Designing an antibody Fv against a DivIVA domain-containing protein

The target is a DivIVA domain-containing protein from Nocardioides, possibly a single domain of it: MDGTYDAQAGTRFPTTKWREGYDVASVDEFVARAERAVSFRDGSVRSEDVEQVRFAPVRWRTGYDMDAVDTHLEQLASQLKGIES

The starting antibody, with each chain numbered sequentially: VH: EVQLQESGPSLVKPSQTLSLTCSVTGDSIEDDGWSWIRKFPGNKLEYMGYIGDEGQTGYHPSLKSRISITRDTSKNQHYLQLSSVTTEDTATYYCANDFLDYWGEGTLVTVSA VL: DIVLTQSPATLSVTPGDSVSLSCRASQSVSKSLHWYQQKSHESPRLLIKYISDRESGIPSRFSGSGSGTDFTLSINSVETEDFGMYFCQQSYGPVLTFGGGTKLEIK

This is the structural model for those sequences.
């Protein structure tokens, strides 16, 4: 073991089964949209959308690590605020 | 609206198996996960375990050797079995859904000789 | 197990007072901290989920705040129907745990 968390190859974020996490499909869909909005600067996702988004929680099955997702959302919101000002 | 109701004996002798039923209306139990929680004298709540929407279970480590949670989807019921009970298992037992936003009324079970 | 420590154990107040109930976790529970009310002879009732999200039908005088390990339930202008037990609960770890409770009682 190279000291890694419970991540799977090809996922956007670390995954977890033993901790509560976010639904993978919901996170992937929203984050893809928000990242495209940052790249294209087209207003399709706004910083307040990122601040208000809520993902379905999952328990007892694979979900994304909540802290990792939340950290990335904070970065996306900050980037979008910079574009919007 | 989801409604849950516990049923079973109110008095169980030490060393016996406590068996409780949770009857669910307003939802199909195979679509959700379901939990058992108990409240001891003195207001301490303990999460006992769950059965998930695919039939998978998980149990509190202190109960793992004595607990079984099962379901019967044709009756829309799930069940708690707790073996080898002692007076320390005297508590009010609740069933609830997986996110603990719907609870049954609770049933007091006393373990006494 | 993640231990949730609630304080104070008892709050004695007059209706109209505003109060804050504390919940501290033995390790981070991220955003997975919830608040329940339990009145005498009733089942627990979910008030607040995920730190600050009020459950449907819960009056706006209830609010939650905090992060990581330190959480607060606030009741602005306590009403007579608010007296009873309050529990925090975490769903971050593999074993869900509850706090020991705070009793809110009439002075």
């Amino acid at each position: 073991m190279d000291g890694t968390y419970d991540a799977q190859a090809g996922t956007r974020f670390p995954t977890t089964k033993w901790r509560e996490g976010y639904d993978v499909a919901s996170v992937d869909e929203f984050v893809a949209r928000a990242e495209r909005a940052v790249s294209f600067r087209d207003g399709s996702v706004r910083s307040e959308d990122v601040e208000q988004v809520r993902f379905a929680p999952v328990r007892w099955r694979t979900g994304y690590d909540m802290d990792a997702v939340d950290t990335h959302l904070e970065q996306l919101a900050s980037q979008l605020k910079g574009i919007e000002s | 609206e989801v409604q849950l109701q516990e049923s079973g004996p109110s008095l169980v002798k030490p060393s016996q198996t406590l068996s409780l039923t949770c009857s669910v209306t307003g939802d199909s139990i195979e679509d959700d996960g379901w939990s058992w929680i108990r409240k001891f004298p003195g207001n301490k709540l303990e999460y006992m375990g769950y059965i998930g929407d695919e039939g998978q279970t998980g149990y509190h480590p202190s109960l793992k050797s004595r607990i079984s949670i099962t379901r019967d989807t044709s009756k829309n019921q799930h069940y708690l079995q707790l073996s080898s009970v002692t007076t320390e298992d005297t508590a009010t037992y609740y069933c609830a859904n997986d996110f603990l936003d719907y609870w049954g009324e609770g049933t007091l079970v006393t373990v006494s000789a | 197990d993640i231990v949730l420590t609630q304080s104070p154990a008892t709050l004695s107040v007059t209706p109209g007072d505003s109060v804050s109930l504390s919940c501290r976790a033995s390790q981070s529970v991220s955003k997975s901290l919830h608040w329940y009310q339990q009145k005498s002879h009733e089942s627990p009732r979910l008030l607040i989920k995920y730190i600050s999200d009020r459950e449907s039908g819960i009056p706006s005088r209830f609010s939650g705040s905090g992060s990581g390990t330190d959480f607060t339930l606030s009741i602005n202008s306590v009403e007579t129907e608010d007296f009873g037990m309050y529990f925090c609960q975490q769903s971050y770890g593999p074993v869900l745990t509850f706090g020991g409770g705070t009793k809110l009682e009439i002075k």

All structures and binding changes described here are a computational model's predictions, not experimental observations.

1. What does heavy-chain Y50L + light-chain H34W + Y92Q do? Heavy-chain Y50 rests against target W60, light-chain H34 grazes target R59, and light-chain Y92 hydrogen-bonds to target R19 and the E20 backbone. Predicted affinity is lower than for the starting design, which is kept. No reliable bound arrangement emerges, so the contacts cannot show which replacement is responsible.

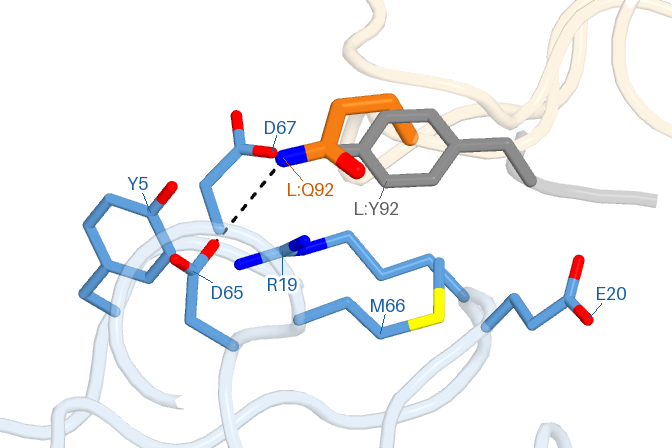
Light-chain Y92Q near target R19 and E20, with the old side chain gray, the new one orange and target residues blue. Here and below, any dashes link polar atoms that lie close in one sampled model; the text follows the consensus of the predictions, so the two can differ.

2. How does light-chain K31T + S32R fare in CDR-L1? K31 hydrogen-bonds to target Y22 and forms a salt bridge with target D70, while S32 hydrogen-bonds to target E20. This mutant is expected to be a much weaker binder than the start. Its placement is uncertain, but threonine cannot supply lysine's charge, and arginine may crowd the serine's space.

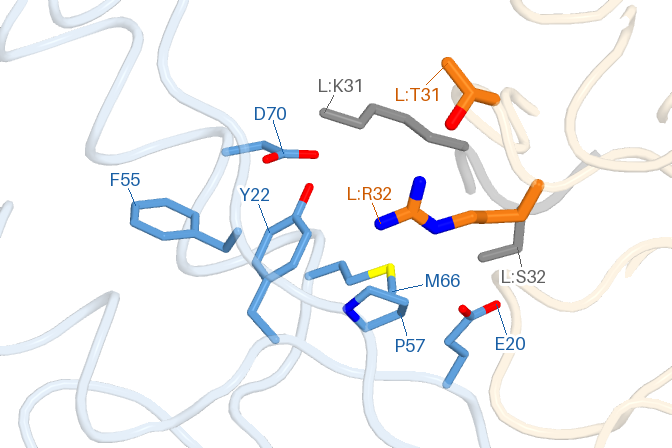
Light-chain K31T + S32R beside target E20, Y22 and D70.

3. What happens with heavy-chain D98E + light-chain Y92I, one replacement in each CDR3? D98 makes a backbone hydrogen bond to target R59, and Y92 both leans on and hydrogen-bonds to target R19. Predicted binding is improved, and this becomes the best design so far. E98 keeps the backbone bond and also reaches target W60. I92 gives up the hydrogen bond to R19 but retains the packing and its backbone bond with target E20. Glutamate's extra reach may help, though neither replacement is tested alone.

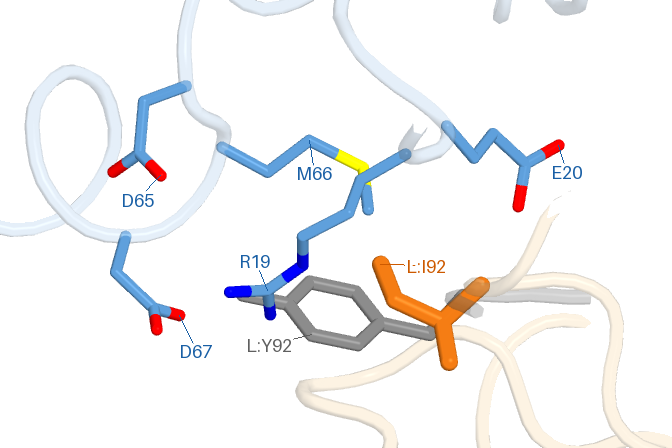
Light-chain Y92I next to target R19 and E20.

4. What if light-chain Y50K + S91D adds two charges? Y50, in CDR-L2, hydrogen-bonds to target E20 and lies against E20 and P57; S91, in CDR-L3, hydrogen-bonds to target E20 and R59. The pair is strongly disfavored by the calculation relative to mutant 3. With no dependable complex to inspect, plausible causes are the lost ring and repulsion between the aspartate and E20.

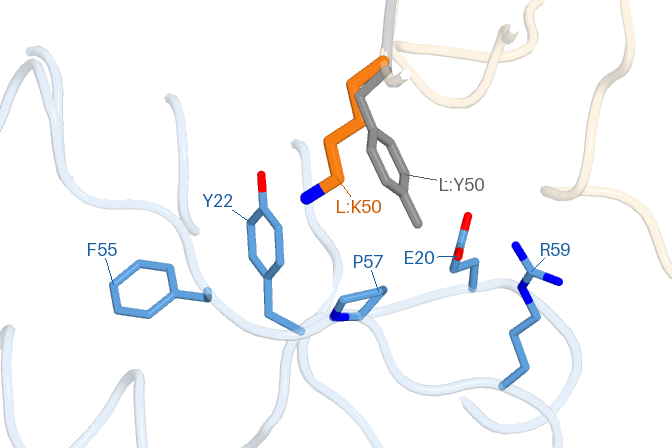
Light-chain Y50K, overlaid on the earlier design's pose, with target E20, P57 and R59.

5. How about heavy-chain I29V + light-chain I92D + P94A? I29, in CDR-H1, has no lasting target contact, I92 sits against target R19, and P94 brushes target W18 and W60. The combination is expected to reduce affinity compared with mutant 3. D92 forms a salt bridge with R19 but loses the packing and the backbone bond to target E20, while V29 and A94 make no stable contact. Light-chain S91 also loses its hydrogen bond to target R59. These losses may outweigh new packing by light-chain S91 and L96.

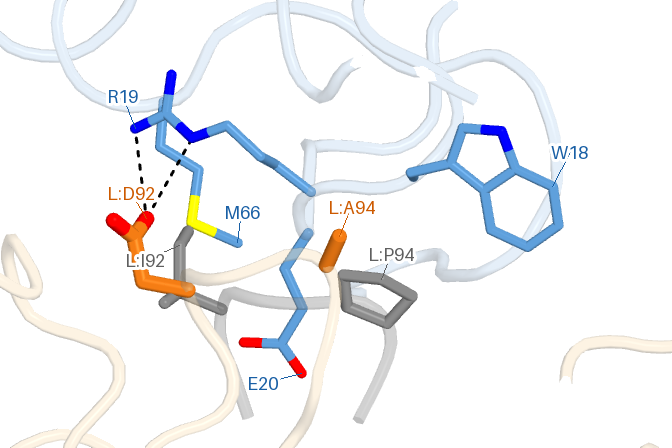
Light-chain I92D + P94A with target W18, R19 and E20.

6. What comes of exchanging two aromatics through heavy-chain Y50G + F99M? Y50, in CDR-H2, contacts target W60, and F99, in CDR-H3, lies against target P57 and R59. Predicted affinity is far lower than for mutant 3. The model cannot place the antibody with confidence, perhaps because two broad packing surfaces disappear at once.

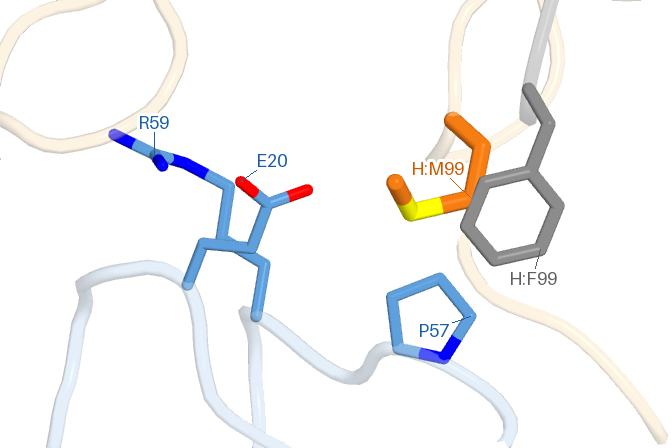
Heavy-chain F99M near target P57 and R59.

7. Does light-chain S30A + P94T change the picture? S30 hydrogen-bonds to target D67, while P94 only skims target W18 and W60. Against mutant 3, predicted binding is greatly reduced. Alanine lacks the hydroxyl that bonds to D67, but without a trustworthy structure the size of the drop is unexplained.

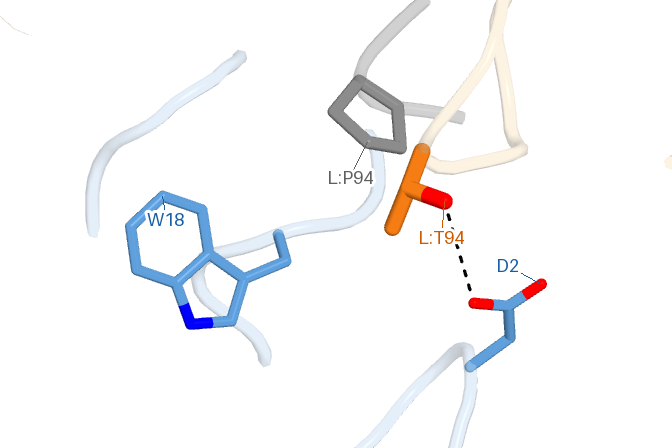
Light-chain P94T beside target D2 and W18.

8. What does trading tyrosine and serine in heavy-chain Y50S + light-chain S32Y do? The original residues touch target W60 and hydrogen-bond to target E20, respectively. The result is expected to be a weaker binder than mutant 3. S50 still touches W60, now joined by heavy-chain Q56, and Y32 bonds to the E20 backbone and presses against target E20 and M66. However, heavy-chain E98 and light-chain S91 lose their hydrogen bonds to target R59, and light-chain Y50 leaves target P57, which may account for the decline.

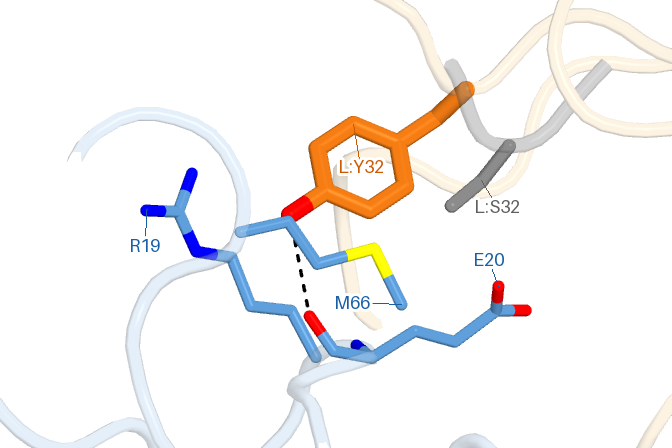
Light-chain S32Y among target R19, E20 and M66.

9. What follows from light-chain S30R + K31S + P94N? S30 bonds to target D67, K31 engages target Y22, M66 and D70, and P94 lightly touches target W18 and W60. These replacements are expected to reduce affinity sharply from that of mutant 3. No clear binding mode is found; possibly a positive charge at position 30 cannot stand in for the lysine next door.

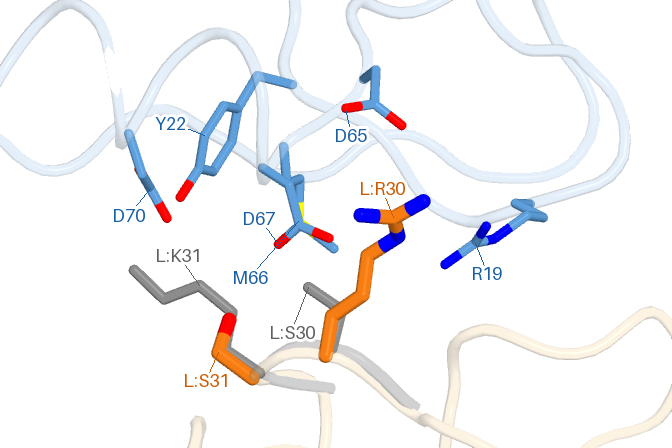
Light-chain S30R + K31S, superimposed on the earlier design's pose, with target Y22, D67 and D70.

10. How does heavy-chain E98L + F99T + light-chain P94Y compare? E98 contacts target R59 and W60, F99 covers target P57 and R59, and P94 is at the fringe of target W18 and W60. The mutant is heavily disfavored by the calculation, so mutant 3 stays. The new contacts are uncertain, although threonine probably covers much less of the target than phenylalanine does.

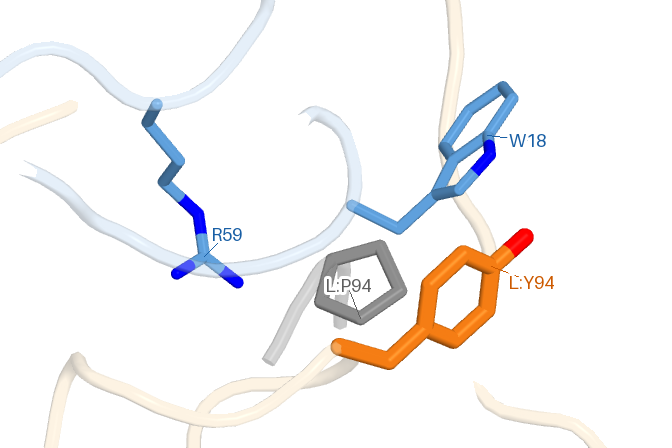
Light-chain P94Y near target W18 and R59.

11. What about heavy-chain Y50L + light-chain I92Y, which restores the starting residue at 92? Y50 lies against target W60, and I92 against target R19. Predicted affinity is lower than for mutant 3. L50 still meets W60 and Y92 regains its hydrogen bond to R19, but the antibody shifts. Target R59 gains backbone bonds from light-chain S91 and G93 while losing its earlier S91 bond and its contacts with heavy-chain E98 and F99, apparently a poor exchange.

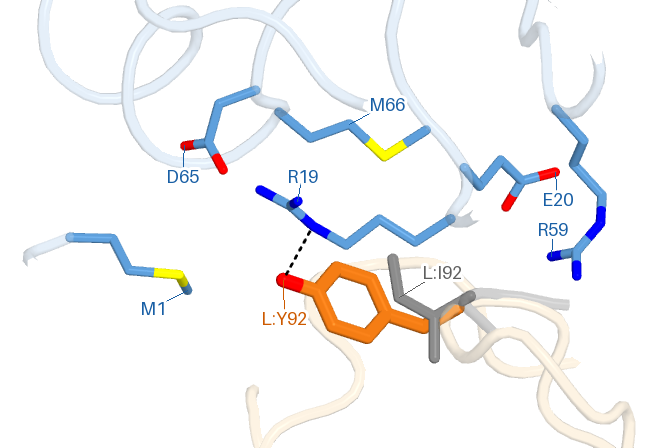
Light-chain I92Y with target R19, E20 and R59.

12. What is the effect of heavy-chain G52Q + light-chain I92D + P94A? G52, in CDR-H2, has no persistent target contact, I92 touches target R19 and the E20 backbone, and P94 grazes target W18 and W60. The trio is expected to enhance affinity over mutant 3 and is carried forward as the best design so far. Q52 hydrogen-bonds to the target R59 backbone, D92 both packs against and forms a salt bridge with R19, and A94 makes a backbone hydrogen bond to W60. Heavy-chain Y47 and light-chain L96 also close around W60, and light-chain S91 settles against R59. Mutant 5 has the same light-chain pair, which suggests that Q52 makes the difference, although its heavy-chain I29V clouds the comparison.

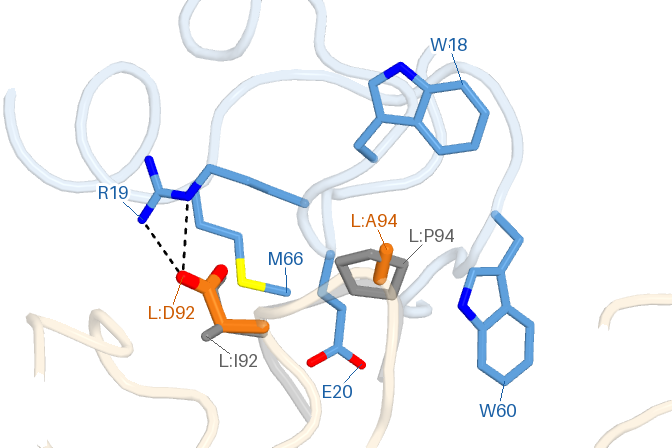
Light-chain I92D + P94A beside target W18, R19 and W60.

13. How does CDR-L3 respond to two more acids, light-chain S91E + L96D? S91 links target E20 and R59, and L96 lies against target W60. Predicted binding is greatly reduced from mutant 12. No convincing complex forms in the model. Despite the nearby positive R59, glutamate may repel E20, and aspartate is a poor partner for a tryptophan ring.

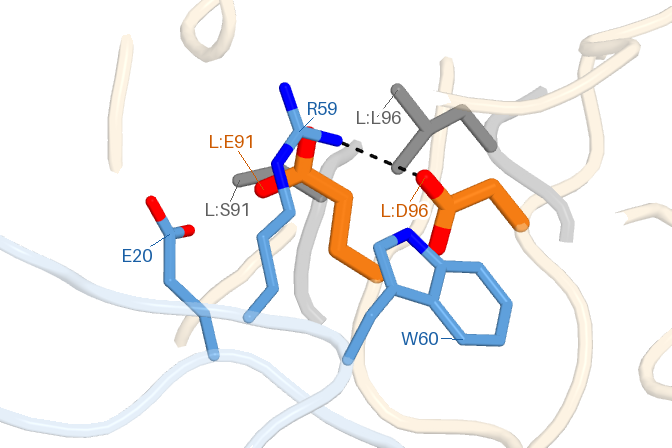
Light-chain S91E + L96D with target E20, R59 and W60.

14. Where does heavy-chain Y50L + light-chain L96E lead? Both original residues flank target W60. This is expected to be a far weaker binder than mutant 12. L50 keeps contact with W60 and E96 gains a salt bridge to target R59, but W60 loses its contacts with heavy-chain Y47 and light-chain A94. The added charge pair seems not to compensate for disturbing the tryptophan's surroundings.

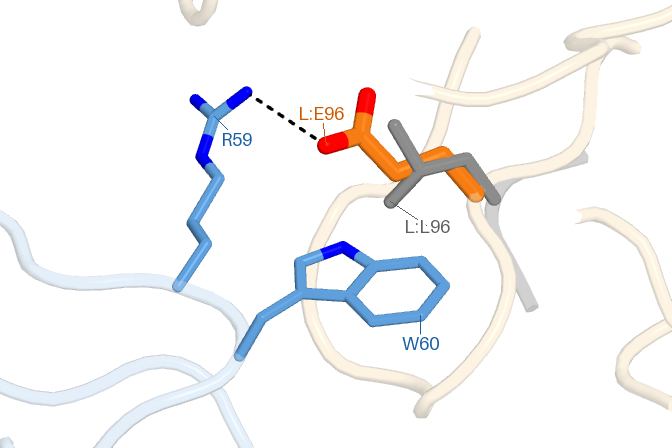
Light-chain L96E next to target R59 and W60.

15. What does heavy-chain Y50I + light-chain Y50I + S91E bring? The heavy-chain tyrosine meets target W60, the light-chain tyrosine contacts target E20, P57 and R59, and S91 bonds to target E20 and R59. Relative to mutant 12, predicted affinity is much lower. The bound geometry is unresolved, but isoleucine offers neither ring nor hydroxyl, and an acid again lands near E20.

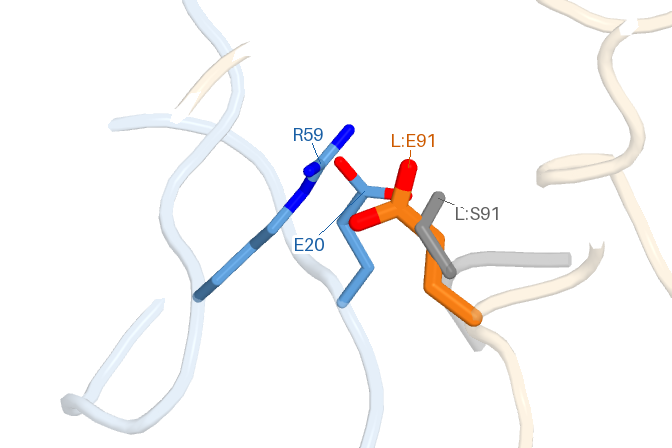
Light-chain S91E, placed on the earlier design's pose, with target E20 and R59.

16. How does heavy-chain D53P + light-chain S91L + G93L turn out? D53 forms a salt bridge with target R61, S91 bonds to target E20 and R59, and G93 skims target W18 and W60. The set is strongly disfavored by the calculation against mutant 12. P53 makes no lasting contact, L91 lies against R59 and W60 without serine's hydrogen bonds, and L93 only brushes the target. Heavy-chain E98 picks up R61 and light-chain A94 meets W18, but light-chain S30 and K31 lose contacts with target D67, Y22 and M66. The missing polar bonds probably outweigh the gains.

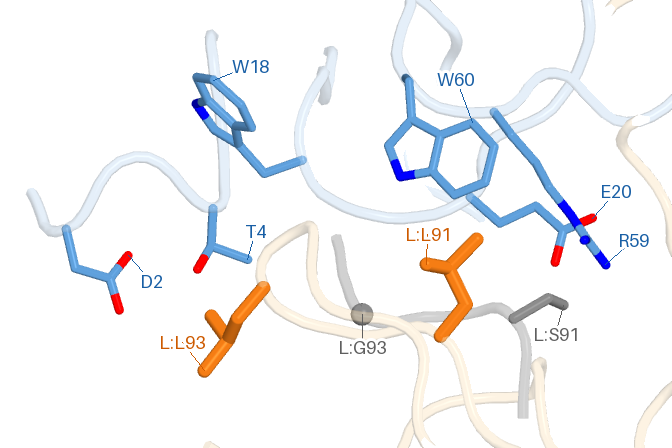
Light-chain S91L + G93L among target W18, E20, R59 and W60.

17. What happens under heavy-chain Y50V + D53W + light-chain S32Y? These positions provide packing with target W60, a salt bridge to target R61 and a hydrogen bond to target E20, respectively. The replacements are expected to reduce affinity greatly compared with mutant 12. The model settles on no reliable arrangement, possibly because a charge pair is lost while two bulky rings need room.

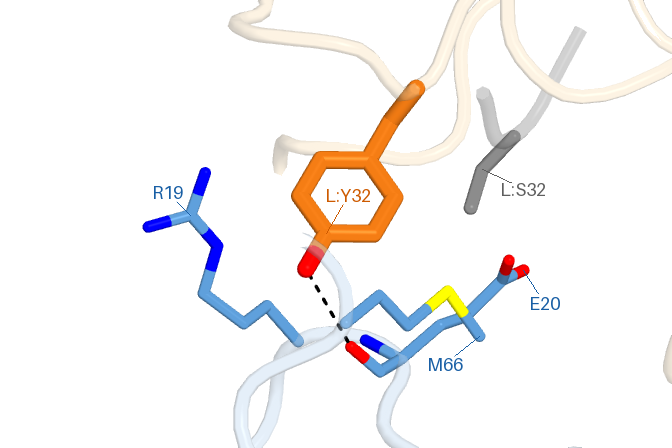
Light-chain S32Y near target R19, E20 and M66.

18. What does heavy-chain Q52T + F99Y do? Q52 bonds to the target R59 backbone, and F99 rests on target P57 and R59. Predicted binding is sharply reduced from mutant 12. There are no dependable contacts to examine, but threonine may be too short to reach the backbone, and tyrosine's hydroxyl may not fit.

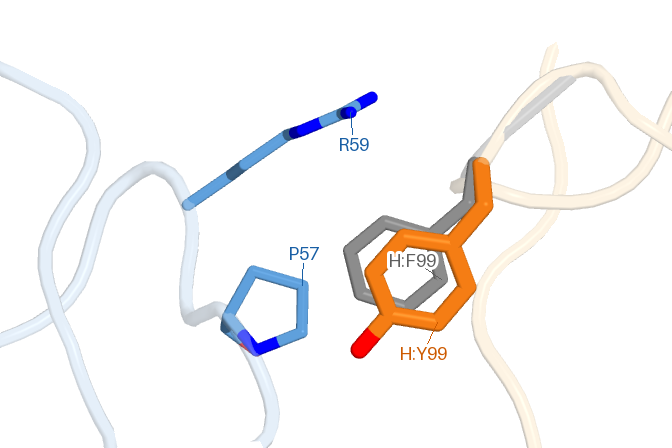
Heavy-chain F99Y, overlaid on the earlier design's pose, with target P57 and R59.

The best design overall is mutant 12, carrying heavy-chain G52Q + D98E and light-chain Y92D + P94A relative to the start. It is expected to be a much stronger binder than the starting antibody, and its interface is modelled with moderate confidence.

Its sequence: VH: EVQLQESGPSLVKPSQTLSLTCSVTGDSIEDDGWSWIRKFPGNKLEYMGYIQDEGQTGYHPSLKSRISITRDTSKNQHYLQLSSVTTEDTATYYCANEFLDYWGEGTLVTVSA VL: DIVLTQSPATLSVTPGDSVSLSCRASQSVSKSLHWYQQKSHESPRLLIKYISDRESGIPSRFSGSGSGTDFTLSINSVETEDFGMYFCQQSDGAVLTFGGGTKLEIK

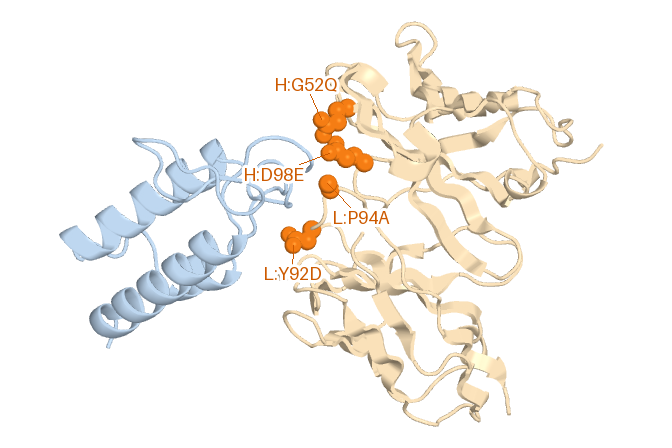
The whole final complex, with the target pale blue, the binder pale orange and side chains that differ from the start as orange spheres.

The predictions favor a binder that grips the target loop from P57 to R61. Target W60 is best surrounded by aromatic and nonpolar side chains, here heavy-chain Y47 and Y50 and light-chain L96, with a backbone bond from light-chain A94. Target P57 and R59 take the ring of heavy-chain F99, and R59 also takes hydrogen bonds from heavy-chain Q52 and E98. Around target E20, the favored partners are neutral hydroxyl groups: light-chain S32, Y50 and S91.

Further out, the predictions favor complementary charges: heavy-chain D53 with target R61, light-chain D53 with target R54, and light-chain K31 with target D70, next to the hydrogen bond from light-chain S30 to target D67. Light-chain D92 pairs with target R19, but is favored only in the mutant that also brings heavy-chain Q52.

Every mutant combines replacements, so rules for single positions remain inferences. Still, the predictions consistently disfavor combinations that replace either Y50, heavy-chain F99 or light-chain S91, alter light-chain positions 30 to 32, or put an acid at light-chain 96. They also argue against gaining a salt bridge at the cost of the existing contacts around target R59 and W60.